# Building an interface around a tryptophan

A tryptophan, its broad indole ring offering both a greasy face and a hydrogen-bond donor, was the landmark of this binding site. It belonged to the target, an FHA domain-containing protein from Oceanispirochaeta, and facing it was a 71-residue minibinder.

Target sequence: MQKTKWFLEGLIKGDSRWNIPIDKGETQIGRSTECDLILQAPSVSRIHGIIKIFADGVYLKDLGSRNGTYINGVRIVDEKKLSINDIIRFGELEFCLRELEEEDEKTQIDMEKQQETDFIRLYGLSSREEEVLYLLIKGLKTKEIARRLFISQGTAKNHVLSIYTKTDCHSRIEIARKYQDF

Starting binder: MELEVIFREGDNFLIILYKDGKLYVDFFENGKRVLGEEPAEEIYKNKEKYKKILGDFFEKLEFVIKDILNQ

Backbone model:
Amino acid sequence: MQKTKWFLEGLIKGDSRWNIPIDKGETQIGRSTECDLILQAPSVSRIHGIIKIFADGVYLKDLGSRNGTYINGVRIVDEKKLSINDIIRFGELEFCLRELEEEDEKTQIDMEKQQETDFIRLYGLSSREEEVLYLLIKGLKTKEIARRLFISQGTAKNHVLSIYTKTDCHSRIEIARKYQDF
Amino acid sequence: MELEVIFREGDNFLIILYKDGKLYVDFFENGKRVLGEEPAEEIYKNKEKYKKILGDFFEKLEFVIKDILNQ
Repeated sequence: MQKTKWFLEGLIKGDSRWNIPIDKGETQIGRSTECDLILQAPSVSRIHGIIKIFADGVYLKDLGSRNGTYINGVRIVDEKKLSINDIIRFGELEFCLRELEEEDEKTQIDMEKQQETDFIRLYGLSSREEEVLYLLIKGLKTKEIARRLFISQGTAKNHVLSIYTKTDCHSRIEIARKYQDF
Repeated sequence: MELEVIFREGDNFLIILYKDGKLYVDFFENGKRVLGEEPAEEIYKNKEKYKKILGDFFEKLEFVIKDILNQ
């Protein structure tokens, strides 16, 4: 029984989400029943793409699909290495690559959590603003943040503005840079 | 749109199907179908029953659908 390290997060009906584990060294994706992840949508080819797990990371390759395979809105033509939180699209179907905790990665997560905690403390951000900040730094738009946190777009916008005020920033680029330089 | 995920351990198969806006579960034990297109809502209503049927596969099912909102 292998411990799941990577999964694809897909949105379904409203705000509900699939969490599809990528447990195999290779996961073939398409409309064909021969695939490991079967996407029965008109925009998806029978044999569309493949996700491969190697020692140095996770890779995505298009297998000659009609409507393309995309990473963060960019159509890929060669095999590409994925990063955590990349937005992956097969035709019209969109997923986000996520990572699960493992014993070795707990140490890495702890280090990232410590930096985030220190930044939150320095600028006096609330717990809700902390959640918003995390998503904002990852590049999510206000609409996407609202979706992820199950709040209205107006509420999410207010949190983003509060973060900007408390950190003396005026854009996502500025807050991301200030966080990176911290 | 239909989305299907298959988890295989020997002759035991868990299939989670998204079809017509709903989630369904098929389960094969030793190559024989034990559940056929069982609605996920029924599984959540009767967790103890389905834990007995699915065994270790129940955890995989829960992980896949853990962020689906209850009505």

Nothing was measured at the bench: all structures and effects on binding were computed predictions. Each trial was compared with the reference, the best design up to that point, and its replacements were kept only if it came out ahead.

## The first strand and the third helix

Trial 1 combined Val5→Ile, Asp26→Ser and Asp67→Ala. Val5, on the binder's first strand, touched target Trp18 and Ile20, while Asp26 had no lasting contact. Asp67, on the third helix, formed a salt bridge with target Arg17 and a hydrogen bond with Asn19, but lay near target Glu9.

Predicted binding improved, and all three were kept. Ile5 also reached target Leu39, Ala67 rested against target Arg17, and binder Arg8 gained backbone pairing with target Asp36. Fuller packing or less charge repulsion may have helped, though no replacement was tested alone.

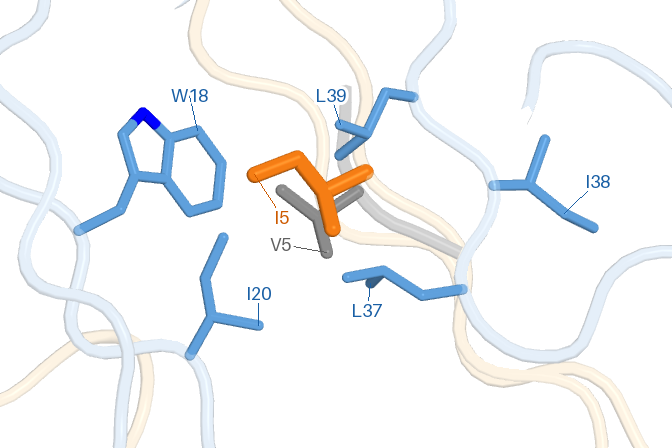
Val5→Ile, with the old side chain in gray, the new in orange, and target residues including Trp18, Ile20 and Leu39 in blue. Dashes in these pictures mark polar contacts in a single prediction; the description keeps to bonds found in a majority of the models.

Trial 2 made Val64→Glu, where the third helix leaned on target Trp18. The variant came out far behind in the prediction. It had no reliable placement on the target, plausibly because a carboxylate was costly to bury against the ring.

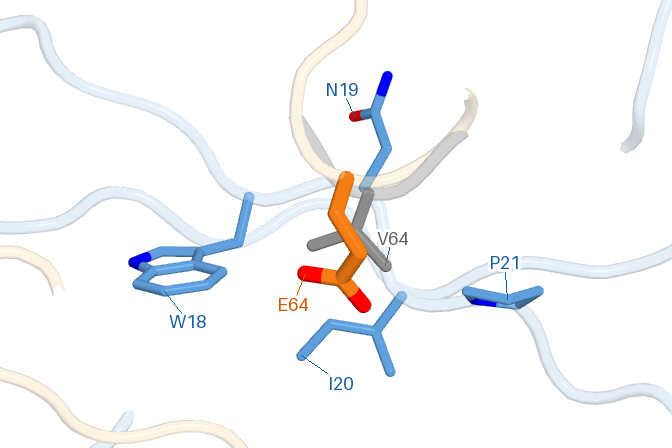
Val64→Glu, overlaid on the earlier pose beside target Trp18, Asn19 and Ile20.

## The amino-terminal loop and the adjoining strand

Trial 3 introduced Leu3→Asp at a loop position that also touched target Trp18. This came out ahead in the prediction and became the reference. Asp3 stayed against the tryptophan and added a hydrogen bond to it, which perhaps outweighed the contacts that neighbouring residues lost with target Leu39 and Gln40.

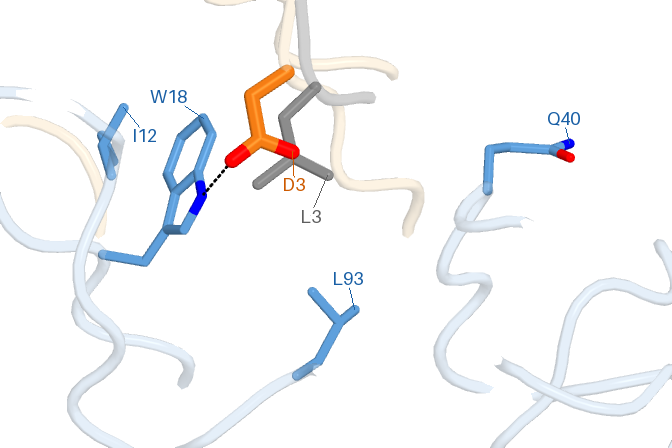
Leu3→Asp near target Ile12, Trp18 and Leu93.

Trial 4 paired Ile5→Leu with Arg8→Gln. Ile5 lay against target Trp18 and Ile20; Arg8, along the same strand, formed a salt bridge with target Asp36 and hydrogen bonds to the backbone of Thr33, Glu34 and Cys35.

Predicted binding was greatly reduced. Leu5 kept its partners and added target Leu37, but Gln8 retained only backbone pairing with target Asp36. Losing arginine's hold on this acidic loop was a likely cause, although leucine may have contributed.

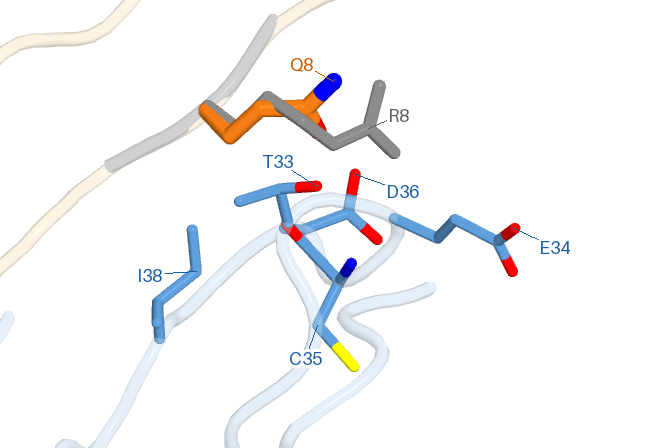
Arg8→Gln beside target Thr33, Glu34, Cys35 and Asp36.

Trial 5 tested Phe7→Tyr on the binder's first strand, where the ring nestled among target Ile20, Pro21 and Leu37. It fell far behind in the prediction. Tyr7 lost target Pro21, and binder Asp3 lost its hydrogen bond to the tryptophan. This nonpolar patch apparently accommodated the extra hydroxyl poorly.

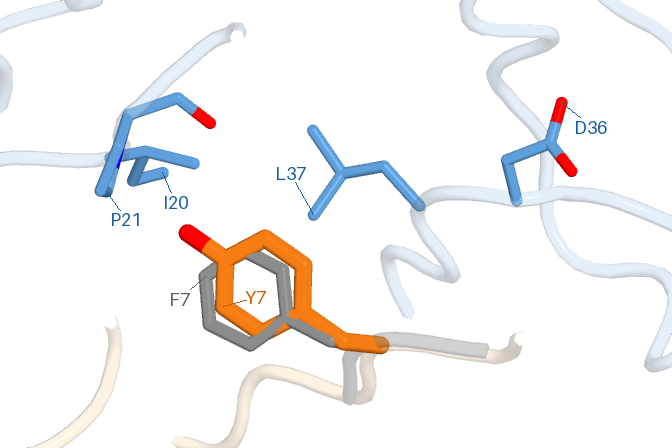
Phe7→Tyr among target Ile20, Pro21 and Leu37.

Trial 6 made Glu2→Leu at a loop position with no persistent partner. Predicted binding improved, and the replacement was carried forward. The binder shifted, with Leu2 settling against target Trp18, Leu93 and Phe95 and hydrogen-bonding to the tryptophan through its backbone. Covering these hydrophobic residues seemed to more than repay binder Asp3's loss of contact with the indole.

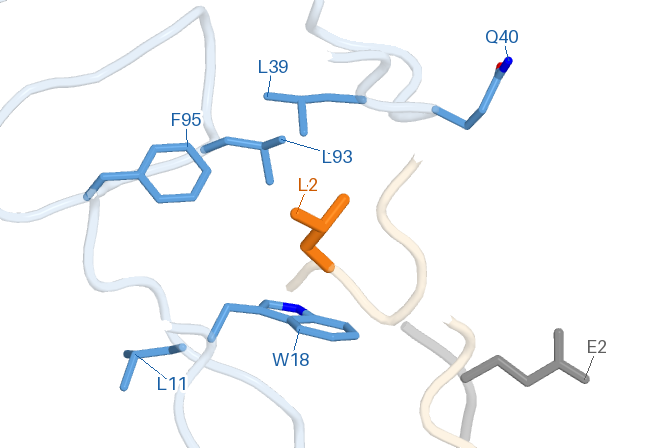
Glu2→Leu with target Trp18, Leu93 and Phe95.

Trial 7 joined Ile5→His, at the contact with target Trp18 and Ile20, to Tyr44→Arg, at a first-helix position without a regular partner. Predicted binding was sharply reduced, and no dependable pose emerged. A polar imidazole may have suited the greasy contact badly, or Arg44 may have disturbed the binder's fold.

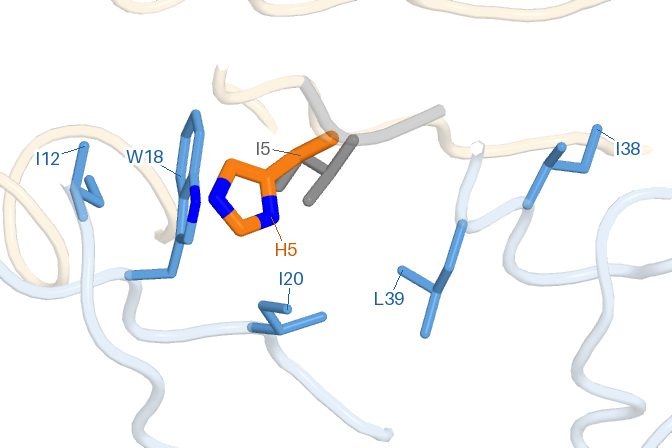
Ile5→His, overlaid on the earlier pose near target Trp18 and Ile20.

## The carboxyl end

Trial 8 brought Gln71→Asp to the binder's tail, where glutamine touched target Arg17 and hydrogen-bonded to its backbone. Predicted binding was essentially unchanged, so the reference stood. Asp71 merely grazed target Ser16, suggesting that the old contacts had been worth little.

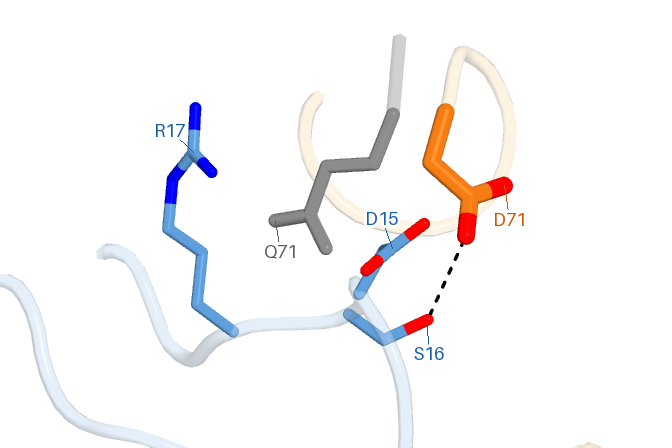
Gln71→Asp beside target Asp15, Ser16 and Arg17.

Trial 9 tried Asn70→His at a third-helix position that made no sustained contact. The two designs came out about level in the prediction, and asparagine stayed. Histidine found no partner either, which probably explained the indifference.

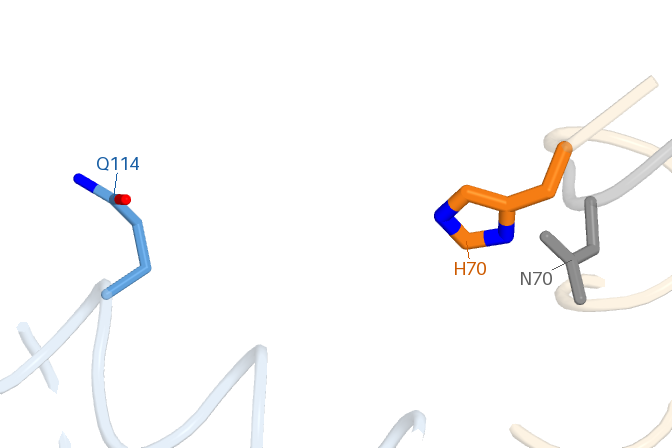
Asn70→His, shown with target Gln114.

## The sheet face and its flanking helix

Trial 10 combined Glu4→Asp, Ile16→Ala and Tyr18→Val. Glu4 only brushed target Trp18 and Gln40. On the second strand, Ile16 touched the tryptophan, while binder Tyr18 spanned target Ile12, Ser16 and Trp18.

The variant came out behind in the prediction. Asp4 remained marginal, and Ala16 and Val18 still met the indole, but Val18 missed target Ser16 and binder Met1 lost target Lys13. Smaller side chains probably enclosed the tryptophan less well, though their effects could not be separated.

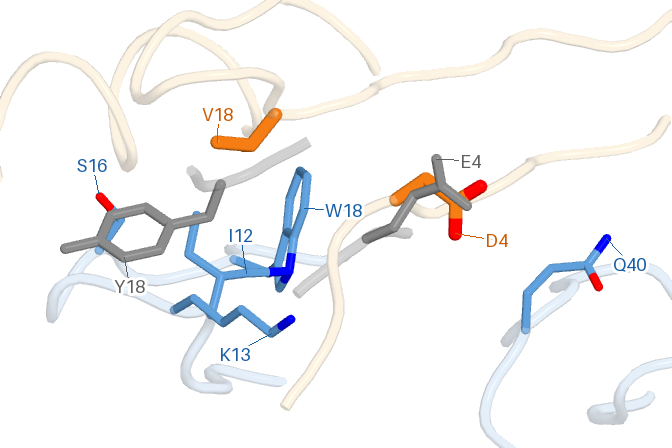
Tyr18→Val and Glu4→Asp with target Ile12, Ser16, Trp18 and Gln40.

Trial 11 coupled Ile5→Met, against target Trp18 and Ile20, with Tyr44→Ile, outside the interface. Predicted binding was reduced. Met5 kept both partners and added target Leu37, while Ile44 gained none, so the contacts did not explain the loss. Methionine's flexibility or a change within the binder might have mattered.

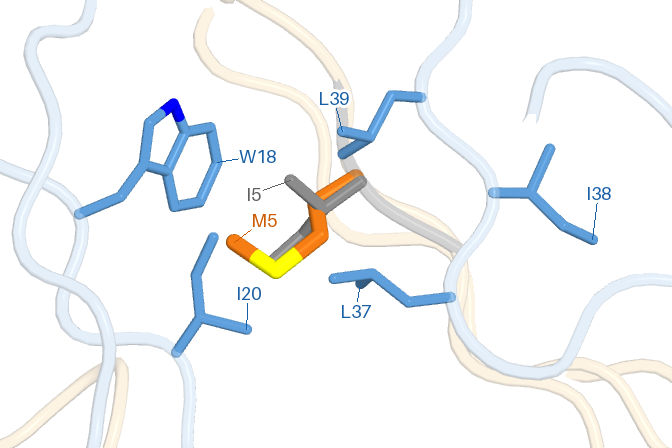
Ile5→Met near target Trp18, Ile20 and Leu37.

Trial 12 made binder Phe7→Ser, at the contact with target Ile20, Pro21 and Leu37. The prediction put it far behind. The binder moved, and Ser7 only skimmed target Asp36, presumably too small and polar to cover the patch.

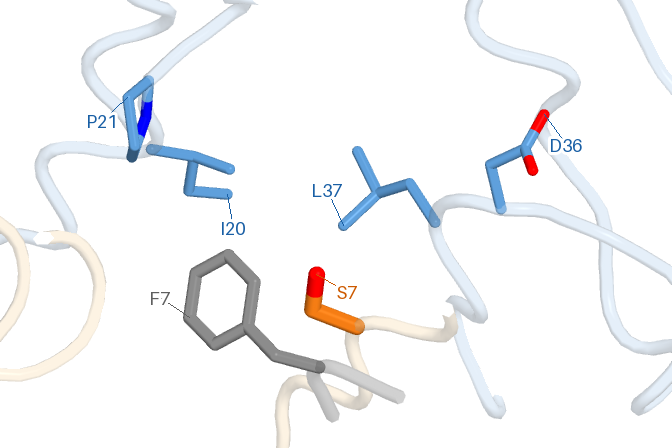
Phe7→Ser with target Ile20, Pro21, Asp36 and Leu37.

Trial 13 brought together Ile6→Val, Phe63→Lys and Leu69→Ile. Ile6 met target Ile38 through both packing and backbone pairing. On the third helix, Phe63 lay against the target's Phe7, Asn19, Pro21 and Leu100, while Leu69 had no stable contact.

This set came out behind in the prediction. Val6 preserved the old contacts and Ile69 added none, but Lys63 lost target Asn19 and Leu100. The missing aromatic ring was therefore the likeliest cause, though an unproven one.

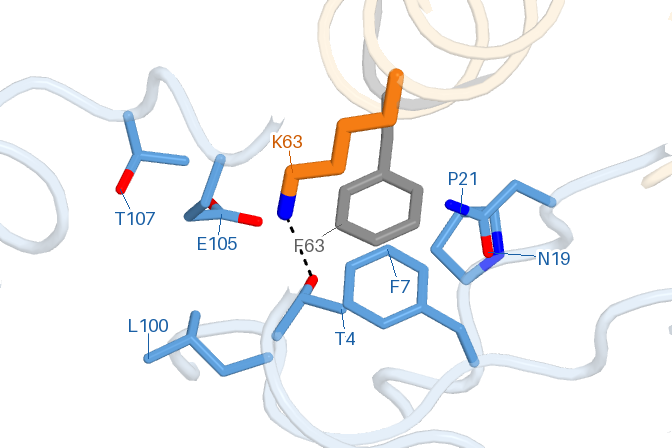
Phe63→Lys facing target Phe7, Asn19, Pro21 and Leu100.

## Both ends of the first strand

Trial 14 combined Leu2→Tyr, Tyr18→Val and Lys47→His. Leu2 touched target Trp18, Leu93 and Phe95; binder Tyr18 met target Ile12, Ser16 and Trp18; and Lys47, on the second helix, had no lasting partner.

Predicted binding was reduced. In a shifted pose, Tyr2 gained hydrogen bonds and lay against target Leu39, Ala41 and Leu93, giving up packing with Trp18 and Phe95. Val18 again missed target Ser16, and His47 stayed unengaged. Thinner cover of the tryptophan, from position 2 or 18, was one possible reason.

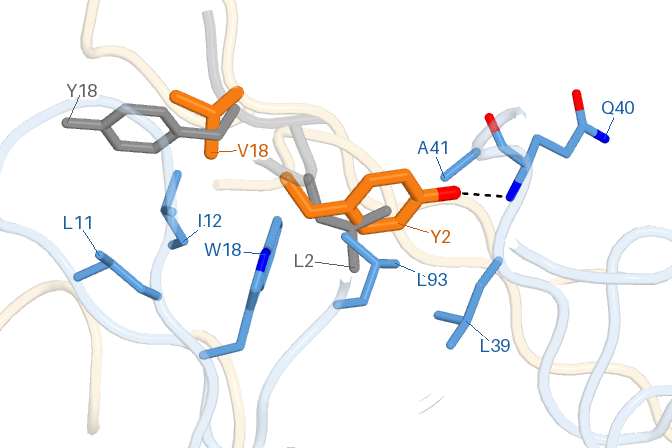
Leu2→Tyr and Tyr18→Val around target Ile12, Trp18, Leu39 and Leu93.

Trial 15 paired binder Phe7→Val with Lys60→Gln. The ring covered target Ile20, Pro21 and Leu37, while Lys60, on the third helix, touched target Pro21 and formed a salt bridge with Asp23. The pair landed far behind in the prediction. The binder shifted, Val7 scarcely reached target Asp36 and Leu37, and Gln60 disengaged. Given the earlier replacements at position 7, losing the ring probably mattered, and the broken salt bridge may have added to the cost.

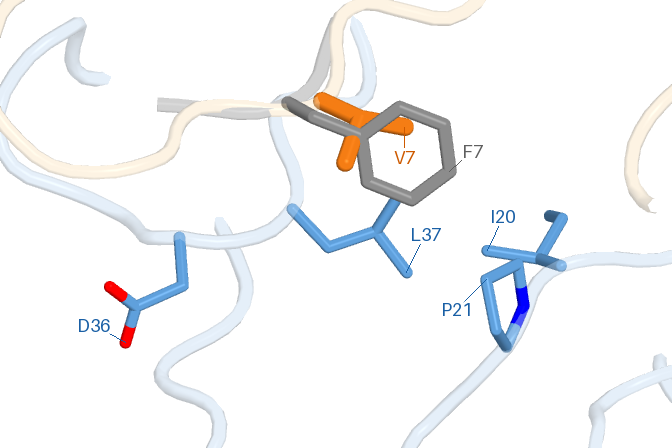
Phe7→Val beside target Ile20, Pro21 and Leu37.

Trial 16 made Met1→Ser and Phe58→Trp. Met1 rested on target Lys13, whereas Phe58, on the third helix, had no consistent target contact. Predicted binding improved, and both were kept. Ser1 made only glancing contacts and Trp58 no steady ones, but binder Asp3 gained a salt bridge with target Lys13, and binder Ile6 reached target Gln40. Serine may have made room for that bridge, or tryptophan may have steadied the fold.

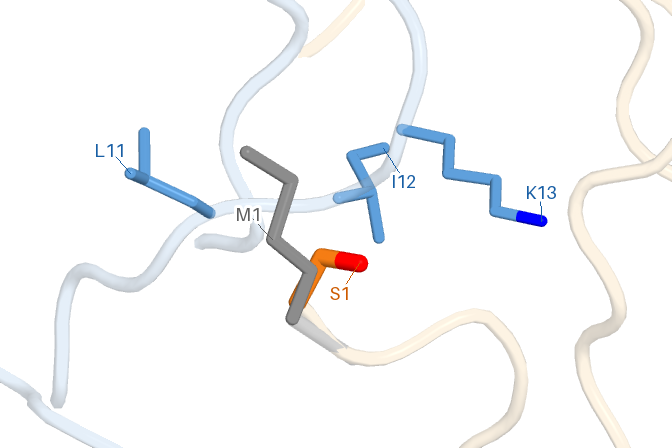
Met1→Ser near target Leu11, Ile12 and Lys13.

Trial 17 tested Leu2→Met with Ile6→His. By then Leu2 paired with the backbone of target Leu11 and touched Trp18, Leu39, Gln40 and Leu93, while Ile6 met target Ile38 and Gln40.

The variant came out behind in the prediction. His6 kept the old contacts; Met2 gained target Phe95 but lost Gln40 and the Leu11 pairing, and binder Asp3 lost its salt bridge. A less well seated loop was a plausible cause, although histidine could not be excluded.

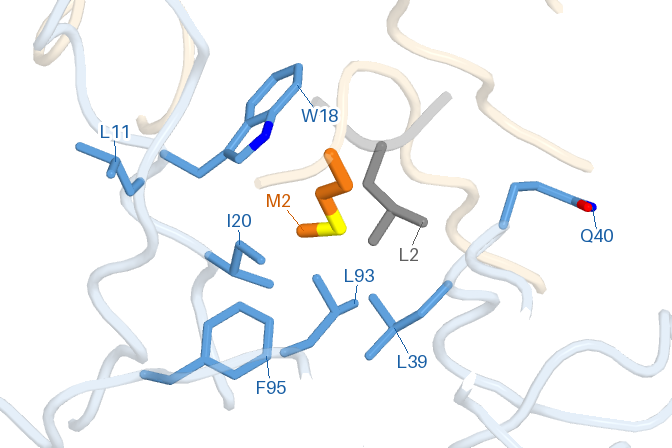
Leu2→Met among target Leu11, Trp18, Leu93 and Phe95.

## The whole interface

The best design came from trial 16 and stood far ahead of the start in the prediction. It carried Met1→Ser, Glu2→Leu, Leu3→Asp, Val5→Ile, Asp26→Ser, Phe58→Trp and Asp67→Ala.

Final binder: SLDEIIFREGDNFLIILYKDGKLYVSFFENGKRVLGEEPAEEIYKNKEKYKKILGDFWEKLEFVIKAILNQ

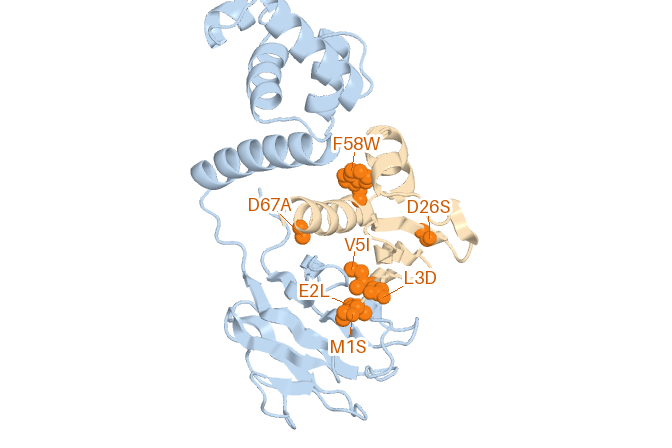
The final complex, with the target in pale blue, the binder in pale orange, and side chains that differ from the start as orange spheres.

The predictions favored a hydrophobic collar around target Trp18, made of binder Leu2, Ile5, Ile16, Tyr18, Leu23 and Val64. Beside it, they favored phenylalanine at binder position 7, over target Ile20, Pro21 and Leu37, and probably an aromatic ring at 63. Binder Ile6 and Arg8 paired with the target's backbone, and complementary charges lined the rim: binder Asp3, Arg8 and Lys60 faced target Lys13, Asp36 and Asp23, respectively.

The clearest things to avoid were an acid at binder position 64 and a hydroxyl-bearing or small side chain at 7. Combined replacements argued more tentatively against exchanging Leu2 or Ile5, shrinking Ile16 and Tyr18, or giving up Arg8. Positions 70 and 71 tolerated the replacements tried, with little effect on predicted binding.